An arginine side chain stands out from one edge of the binding site on holo-[acyl-carrier-protein] synthase from the Bacillus cereus group, beside a patch of hydrophobic residues. This enzyme is the target, and the binder is a 63-residue helical miniprotein. Every structure and effect on binding here is a computed estimate, presumably reasonable but never measured.

The target sequence: MILGIGFDLVEIERVSRIYKRSPRILQTFLTNKEKVYFDQIMNEHRKFEWLSGRFSAKEAAIKAISSGLGILIKFTDIEILYDELGRPTICLTDEIQSKLLFRVNWNLSITHTKTTAGAFVIIEKIL

The starting binder: GEEALRRLAEEVTRIADEMIEDGEDTSLFYVFAAAYLVKNGVPQEDALRIIAAIRAEVDARNQ

Predicted structure:
């Protein structure tokens, strides 16, 4: 059963301009593990593509859980790293996971053009 | 505390003023600024209210 859906788009250049002006403020939406990964990206275009993808993915996830379950969460309550197949995967913090009455599957897709990052999230109930 | 919150708010205000002076749109910056306040211990509802106040003050100065 689909519990929630979220979608978000962001212009990569808007994200990169804010980062260049204040990297500390922009990086605030990342978890510590995500920051470690971000700091390892050497190519500047890939860096901002990745950063914009993570922002749009977290916005989409927040929209999905808010609309589906009425739960408000912060950007750092969501961690998006890679599974063993290299796919971006959503994990909630233990704090937020404990608030859920049932187990859920997060389905995430992130995509980019040269100028735009986008993400789509579906939350499904696990039976 | 209040001193730490004041410094955070002043930092956000300064950056927003600089962006407007350079002709840049600030709308996305304020999204990150709200997240920045929340990470530094400000409750989300308060962070949104503080950012709205900063935005109003900055907009008024640039008319």
């Amino acid at each position: 059963m689909i519990l929630g859906i979220g979608f978000d788009l962001v212009e990569i250049e808007r994200v990169s301009r804010i980062y260049k002006r204040s990297p500390r403020i922009l990086q605030t939406f990342l978890t510590n593990k995500e920051k470690v990964y971000f700091d390892q990206i050497m190519n500047e275009h890939r860096k901002f593509e990745w950063l914009s993808g993570r922002f749009s993915a977290k916005e989409a996830a927040i929209k999905a859980i808010s609309s589906g379950l009425g739960i408000l969460i912060k950007f750092t309550d969501i961690e998006i790293l890679y599974d063993e197949l290299g796919r971006p995967t959503i994990c909630l913090t233990d704090e937020i996971q404990s608030k859920l009455l049932f187990r859920v599957n997060w389905n995430l897709s992130i995509t980019h053009t040269k100028t735009t990052a986008g993400a789509f999230v579906i939350i499904e109930k696990i039976l | 505390g209040e001193e730490a919150l004041r410094r955070l708010a002043e930092e956000v205000t300064r950056i927003a003023d600089e962006m407007i002076e350079d002709g840049e749109d600030t709308s996305l910056f304020y999204v990150f600024a709200a997240a920045y306040l929340v990470k530094n211990g400000v409750p989300q509802e308060d962070a949104l209210r503080i950012i709205a106040a900063i935005r109003a003050e900055v907009d008024a100065r640039n008319q």

Each variant is built on the baseline, the best design up to that point, and compared with it.

## Positions 20, 38 and 45

Could I20S, V38A and E45L give the binder a tighter hold on the target? Yes, a tighter hold is predicted, and this becomes the baseline. In the binder's second helix, V38 rests against target K74, which the smaller alanine only grazes. Positions 20 and 45 make no lasting contact before or after. Binder E11 newly leans on target I25, but the contacts hardly explain the gain, and no single swap can claim it.

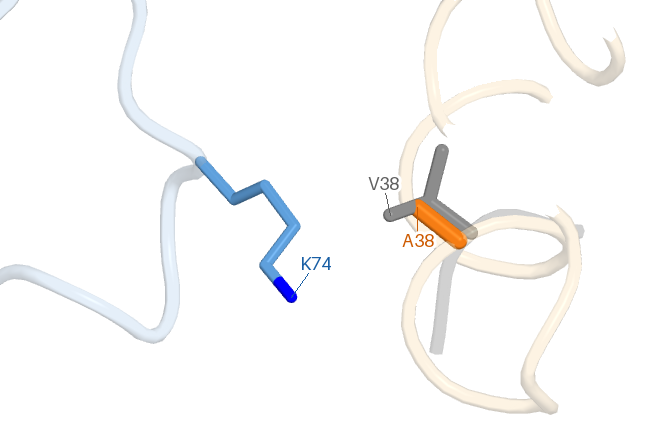
V38A beside target K74, with the old side chain gray, the new one orange and target residues blue. The close-ups each come from a single predicted structure, whose polar contacts are dashed; the text goes by what most predictions agree on, which may be fewer bonds.

## Position 22

With D22W, is binding tightened or loosened? Greatly loosened, by the look of the prediction. D22, in the binder's first helix, forms a salt bridge with target R21, the arginine at the site's edge. With tryptophan there, the binder finds no reliable placement, probably because a bulky neutral ring cannot replace the charge pairing.

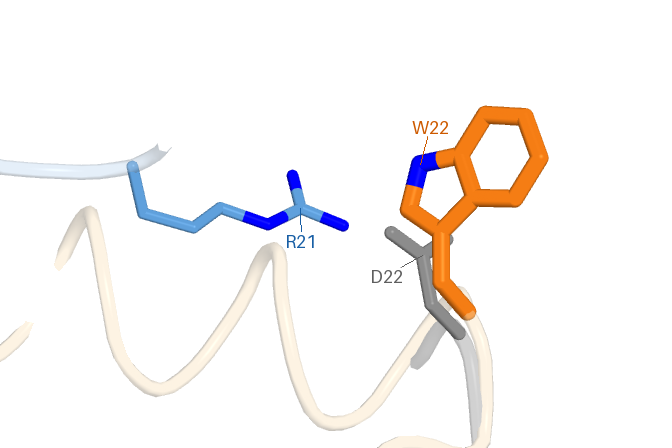
D22W beside target R21.

## Position 39

Is the K39E version a better binder than the baseline? Yes, it is predicted to be, and the swap is kept. K39, in the binder's second helix, hydrogen-bonds to the backbone of target L30 but sits near the like charge of target K35. Glutamate gives up that bond, still lies against target T28 and T76, and adds a salt bridge to K74 and a hydrogen bond to T76. An acid plausibly suits these lysine-rich surroundings.

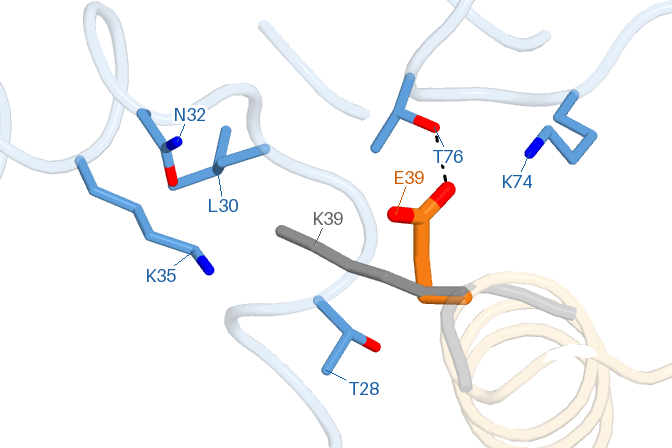
K39E among target T28, L30, K35, K74 and T76.

## Positions 18, 28 and 36

Is the variant with E18L, L28I and Y36M an improvement? No, it is a large predicted step backward, with no dependable docking. In the baseline, binder E18 only skims target R21, but L28 nestles among target V10, R14, V15, I18 and F55, and Y36 covers I25 and T28. Isoleucine's different branching or the loss of the tyrosine ring could each spoil the fit.

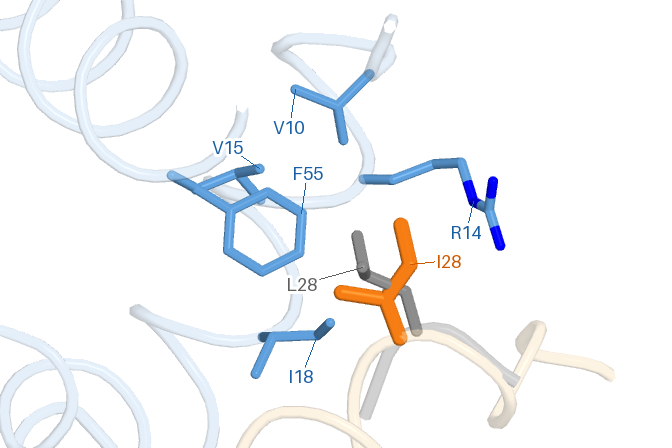
L28I laid onto the earlier pose, near target V10, R14, V15, I18 and F55.

## Positions 11, 25 and 45

Could E11F, D25E and L45F strengthen the hold? No, a far looser hold is expected, and the complex becomes uncertain. Binder E11 pairs with target R24, loop residue D25 pairs with target R14, and L45 by now touches target L72. The swaps remove one charge, lengthen another side chain and add bulk, so the cause remains open.

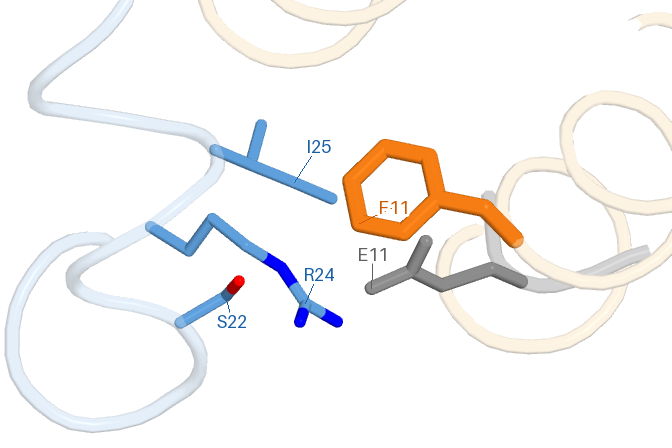
E11F laid onto the earlier pose, near target S22, R24 and I25.

## Positions 24, 28, 29 and 32

With E24W, L28F, F29Y and F32S, is binding tightened or loosened? Sharply loosened in the model, which yields no trustworthy arrangement. Binder E24 pairs with target R21, while binder L28, F29 and F32 cover the hydrophobic patch around target I18. F32 also reaches target L26, F29 and F55, a space serine probably cannot fill, though any of the swaps may contribute.

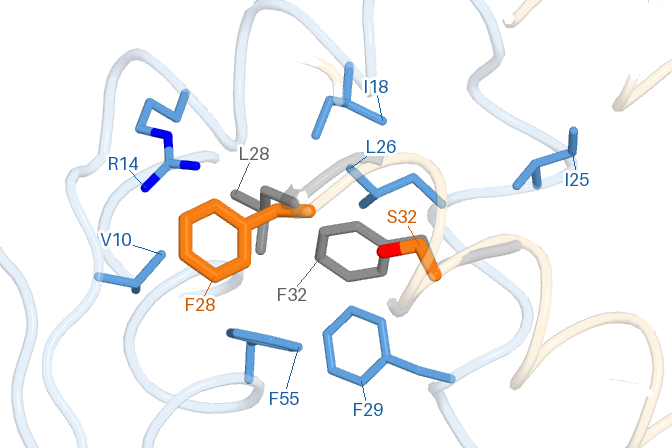
L28F and F32S laid onto the earlier pose, near target I18, L26, F29 and F55.

## Positions 15, 35 and 44

Does the version with I15V, A35G and Q44V bind better? No, it is predicted to be on par, so the baseline stays. Binder V15 sits more firmly on target R21 and S22 than isoleucine does. However, G35 mostly loses alanine's contact with target F75, and V44 drops glutamine's hydrogen bond to the target I73 backbone and only brushes L72 and K74. Gains and losses may cancel.

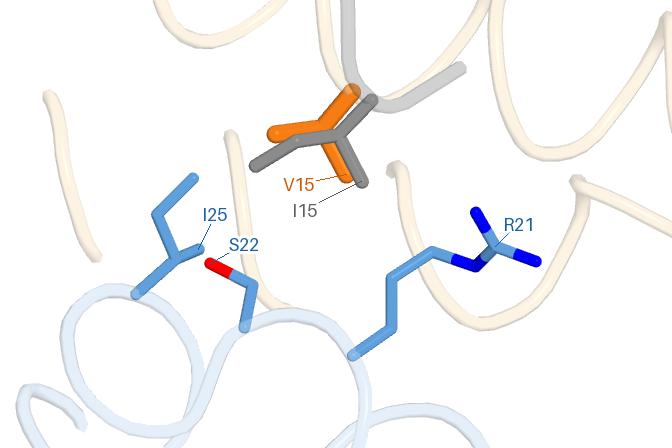
I15V beside target R21, S22 and I25.

## Positions 8, 35, 44 and 57

Is the variant with L8M, A35S, Q44L and E57A an improvement? Yes, a predicted improvement, and all are carried forward. Binder S35 keeps alanine's contact with target F75, and its hydroxyl bonds to the backbone of target T28 and F29. In the third helix, L44 trades glutamine's hydrogen bond for packing along target L72, I73 and K74. The backbone of binder Y36 also gains a bond to T28. Positions 8 and 57 make no lasting contact, so 35 and 44 are the likelier contributors.

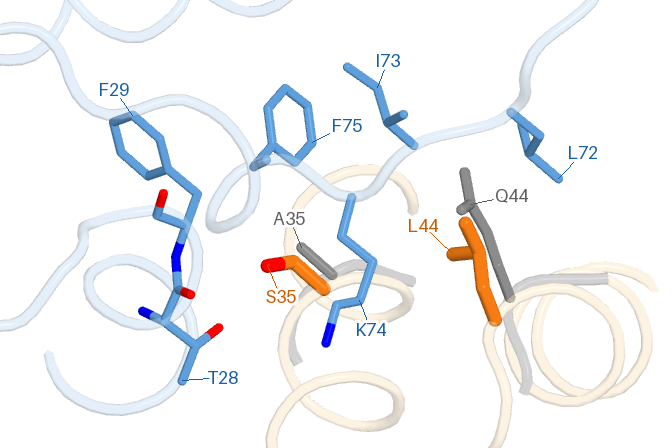
Q44L and A35S beside target T28, F29, L72, I73, K74 and F75.

## Positions 29, 32 and 33

Could F29M, F32W and A33L tighten the hold? No, the predicted hold is much looser, without a credible bound position. Binder F29 lies on target I18 and I25, F32 occupies the middle of the patch, and A33 just reaches I25. Tryptophan and leucine may crowd the interface, while methionine lacks phenylalanine's flat face.

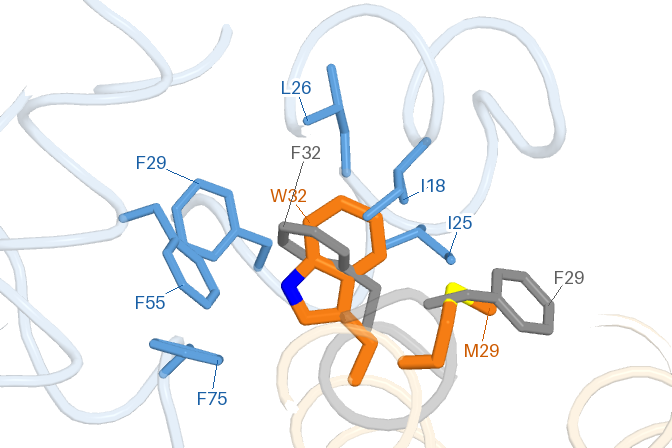
F32W and F29M laid onto the earlier pose, near target I18, I25, L26, F29 and F55.

## Positions 22, 24, 39 and 44

With D22W, E24D, E39N and L44W, is binding tightened or loosened? Much loosened, according to the model, although the binder still docks. Binder D24 keeps the salt bridge to target R21 and adds one to R17, but W22 loses its own to R21. N39 lets go of target K74 and T76, and W44 of I73. D22W is also very costly alone, making it a likely culprit.

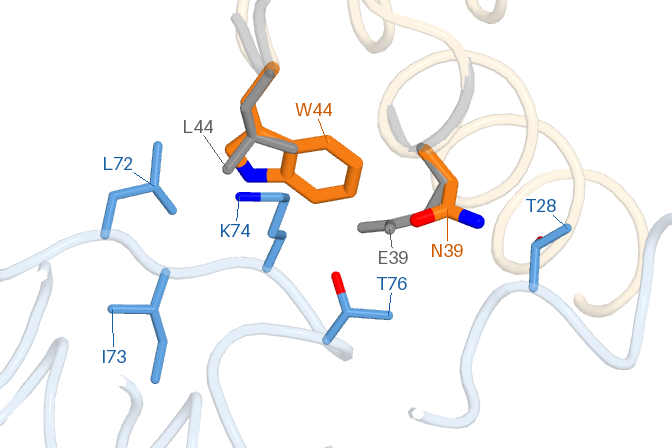
E39N and L44W beside target T28, L72, I73, K74 and T76.

## Positions 38, 39, 48 and 53

Is the version with A38V, E39K, L48K and A53G the better binder? No, the two are computed to be on par, and the baseline stands. Binder K39 exchanges glutamate's links to target K74 and T76 for a bond to the L30 backbone. V38 touches K74 as alanine now does, and positions 48 and 53 contribute little or no contact. Binder S35 gains a bond to target T28, while L44 slips off I73. Glutamate's earlier advantage seems to depend on context.

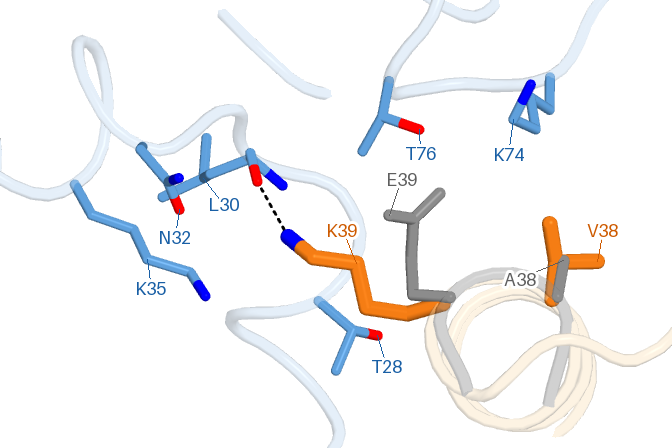
E39K and A38V near target T28, L30, K35, K74 and T76.

## Positions 26, 39 and 48

Is the variant with T26P, E39K and L48K an improvement? No, it is predicted to be level and is set aside. Binder K39 again bonds to the target L30 backbone instead of K74 and T76, this time close to target K35. Position 26 stays clear of the target, and 48 still only grazes L72. Binder L28 gains target V10 as L44 loses I73, perhaps an even trade.

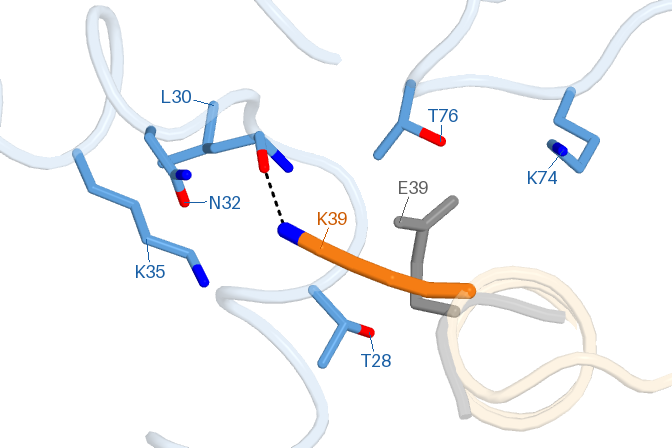
E39K near target T28, L30, K35, K74 and T76.

## Positions 9, 17 and 26

Could A9V, D17N and T26P give a tighter hold? Yes, a tighter hold is predicted, and this is the new baseline. None of these binder positions steadily touches the target before or after, and binder D25 even loses its salt bridge to target R14. The contacts do not explain the gain, though proline may steady the start of the second helix.

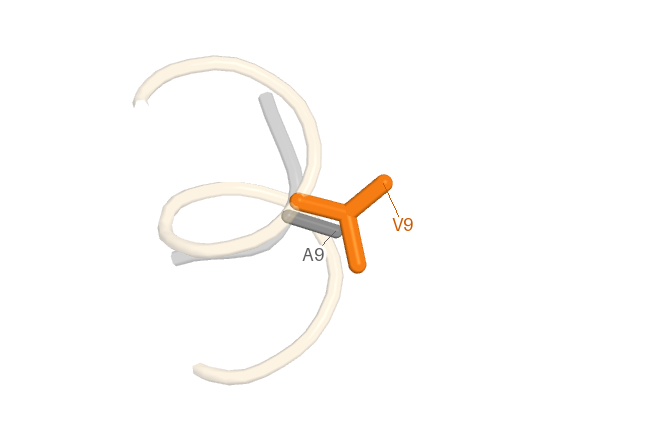
A9V, with no target residue close enough to be drawn.

## Positions 32, 36 and 39

With F32V, Y36F and E39D, is binding tightened or loosened? Severely loosened, the prediction suggests, with no convincing placement. Valine at binder position 32 probably leaves a cavity over target F55. Phenylalanine lacks the hydroxyl with which Y36 can bond to target R24, and aspartate may fall short of target K74 and T76. Their separate costs are unknown.

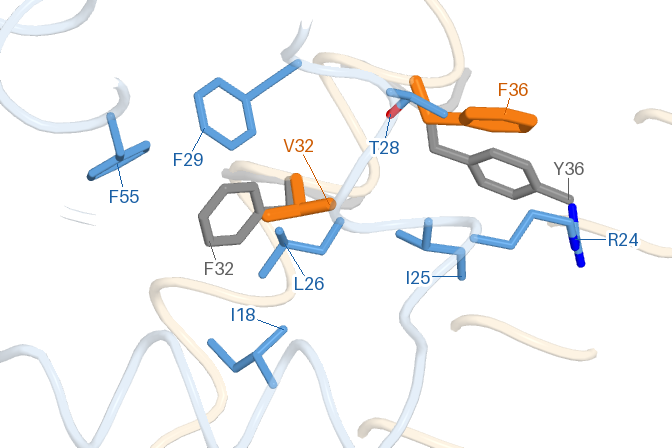
F32V and Y36F laid onto the earlier pose, near target I18, R24, I25, T28 and F55.

## Positions 27, 29 and 35

Does the version with S27L, F29V and S35L bind better? No, it is expected to be far poorer, and its docking is unresolved. Binder S27 hydrogen-bonds to target R14 and S35 to the target T28 backbone, which leucine side chains cannot do. Leucine may also be too large at 35, while valine offers target I18 and I25 less surface than binder F29.

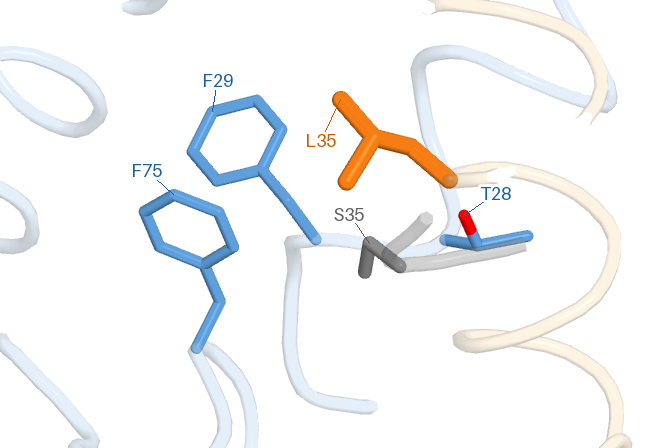
S35L laid onto the earlier pose, near target T28, F29 and F75.

## Position 29

Is the F29R variant an improvement? No, it is a major predicted setback, leaving no reliable complex. The binder's ring on target I18 and I25 gives way to a positive charge, which likely suits neither those isoleucines nor the arginines nearby.

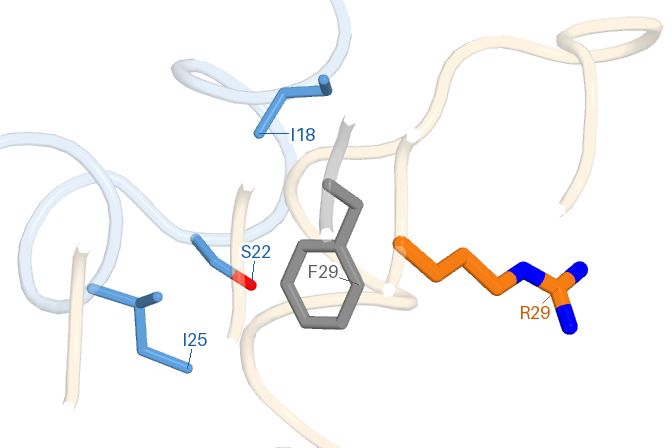
F29R laid onto the earlier pose, near target I18, S22 and I25.

## Position 24

Could E24Q give a tighter hold? No, a far looser one is predicted, and the binder's placement becomes doubtful. Glutamine has nearly the shape of the loop's glutamate but cannot form its salt bridge with target R21, so the charge itself appears to matter.

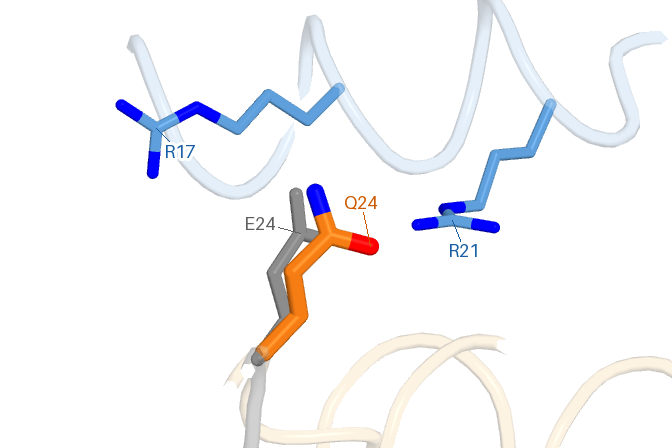
E24Q laid onto the earlier pose, near target R17 and R21.

## What the target wants

The best design is the baseline reached with A9V, D17N and T26P. It is predicted to bind far better than the start, with a confidently modelled interface.

Its sequence: GEEALRRMVEEVTRIANEMSEDGEDPSLFYVFAASYLAENGVPLLDALRIIAAIRAAVDARNQ

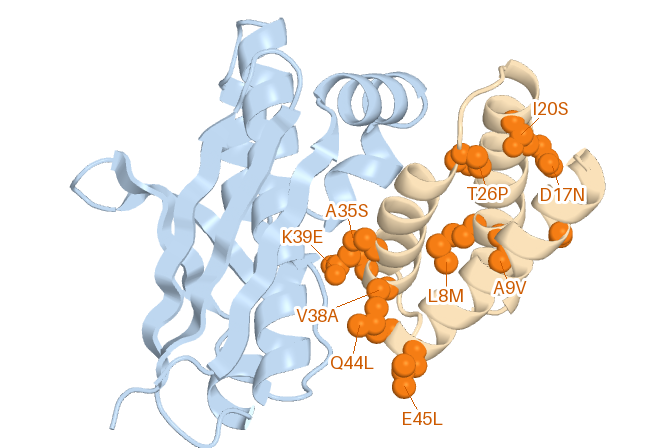
The final complex, target pale blue and binder pale orange, with side chains that differ from the start as orange spheres.

The predictions favor a hydrophobic face on the binder's second helix, with L28, F29, V31 and F32 covering the patch around target I18, I25 and F55, and Y36 alongside. They favor acids at binder positions 22 and 24, facing target R21. Binder E11 and S27 meet target R24 and R14, though neither is tested alone. At the other end, they favor a small side chain at 35, preferably serine, and leucine at 44 along target L72 to K74. Glutamate suits 39, although lysine matches it in some combinations.

The clearest things to avoid are removing either acid facing R21 and putting arginine at binder position 29. Reshaping binder L28 or F32 also looks risky, though that evidence comes only from combined swaps.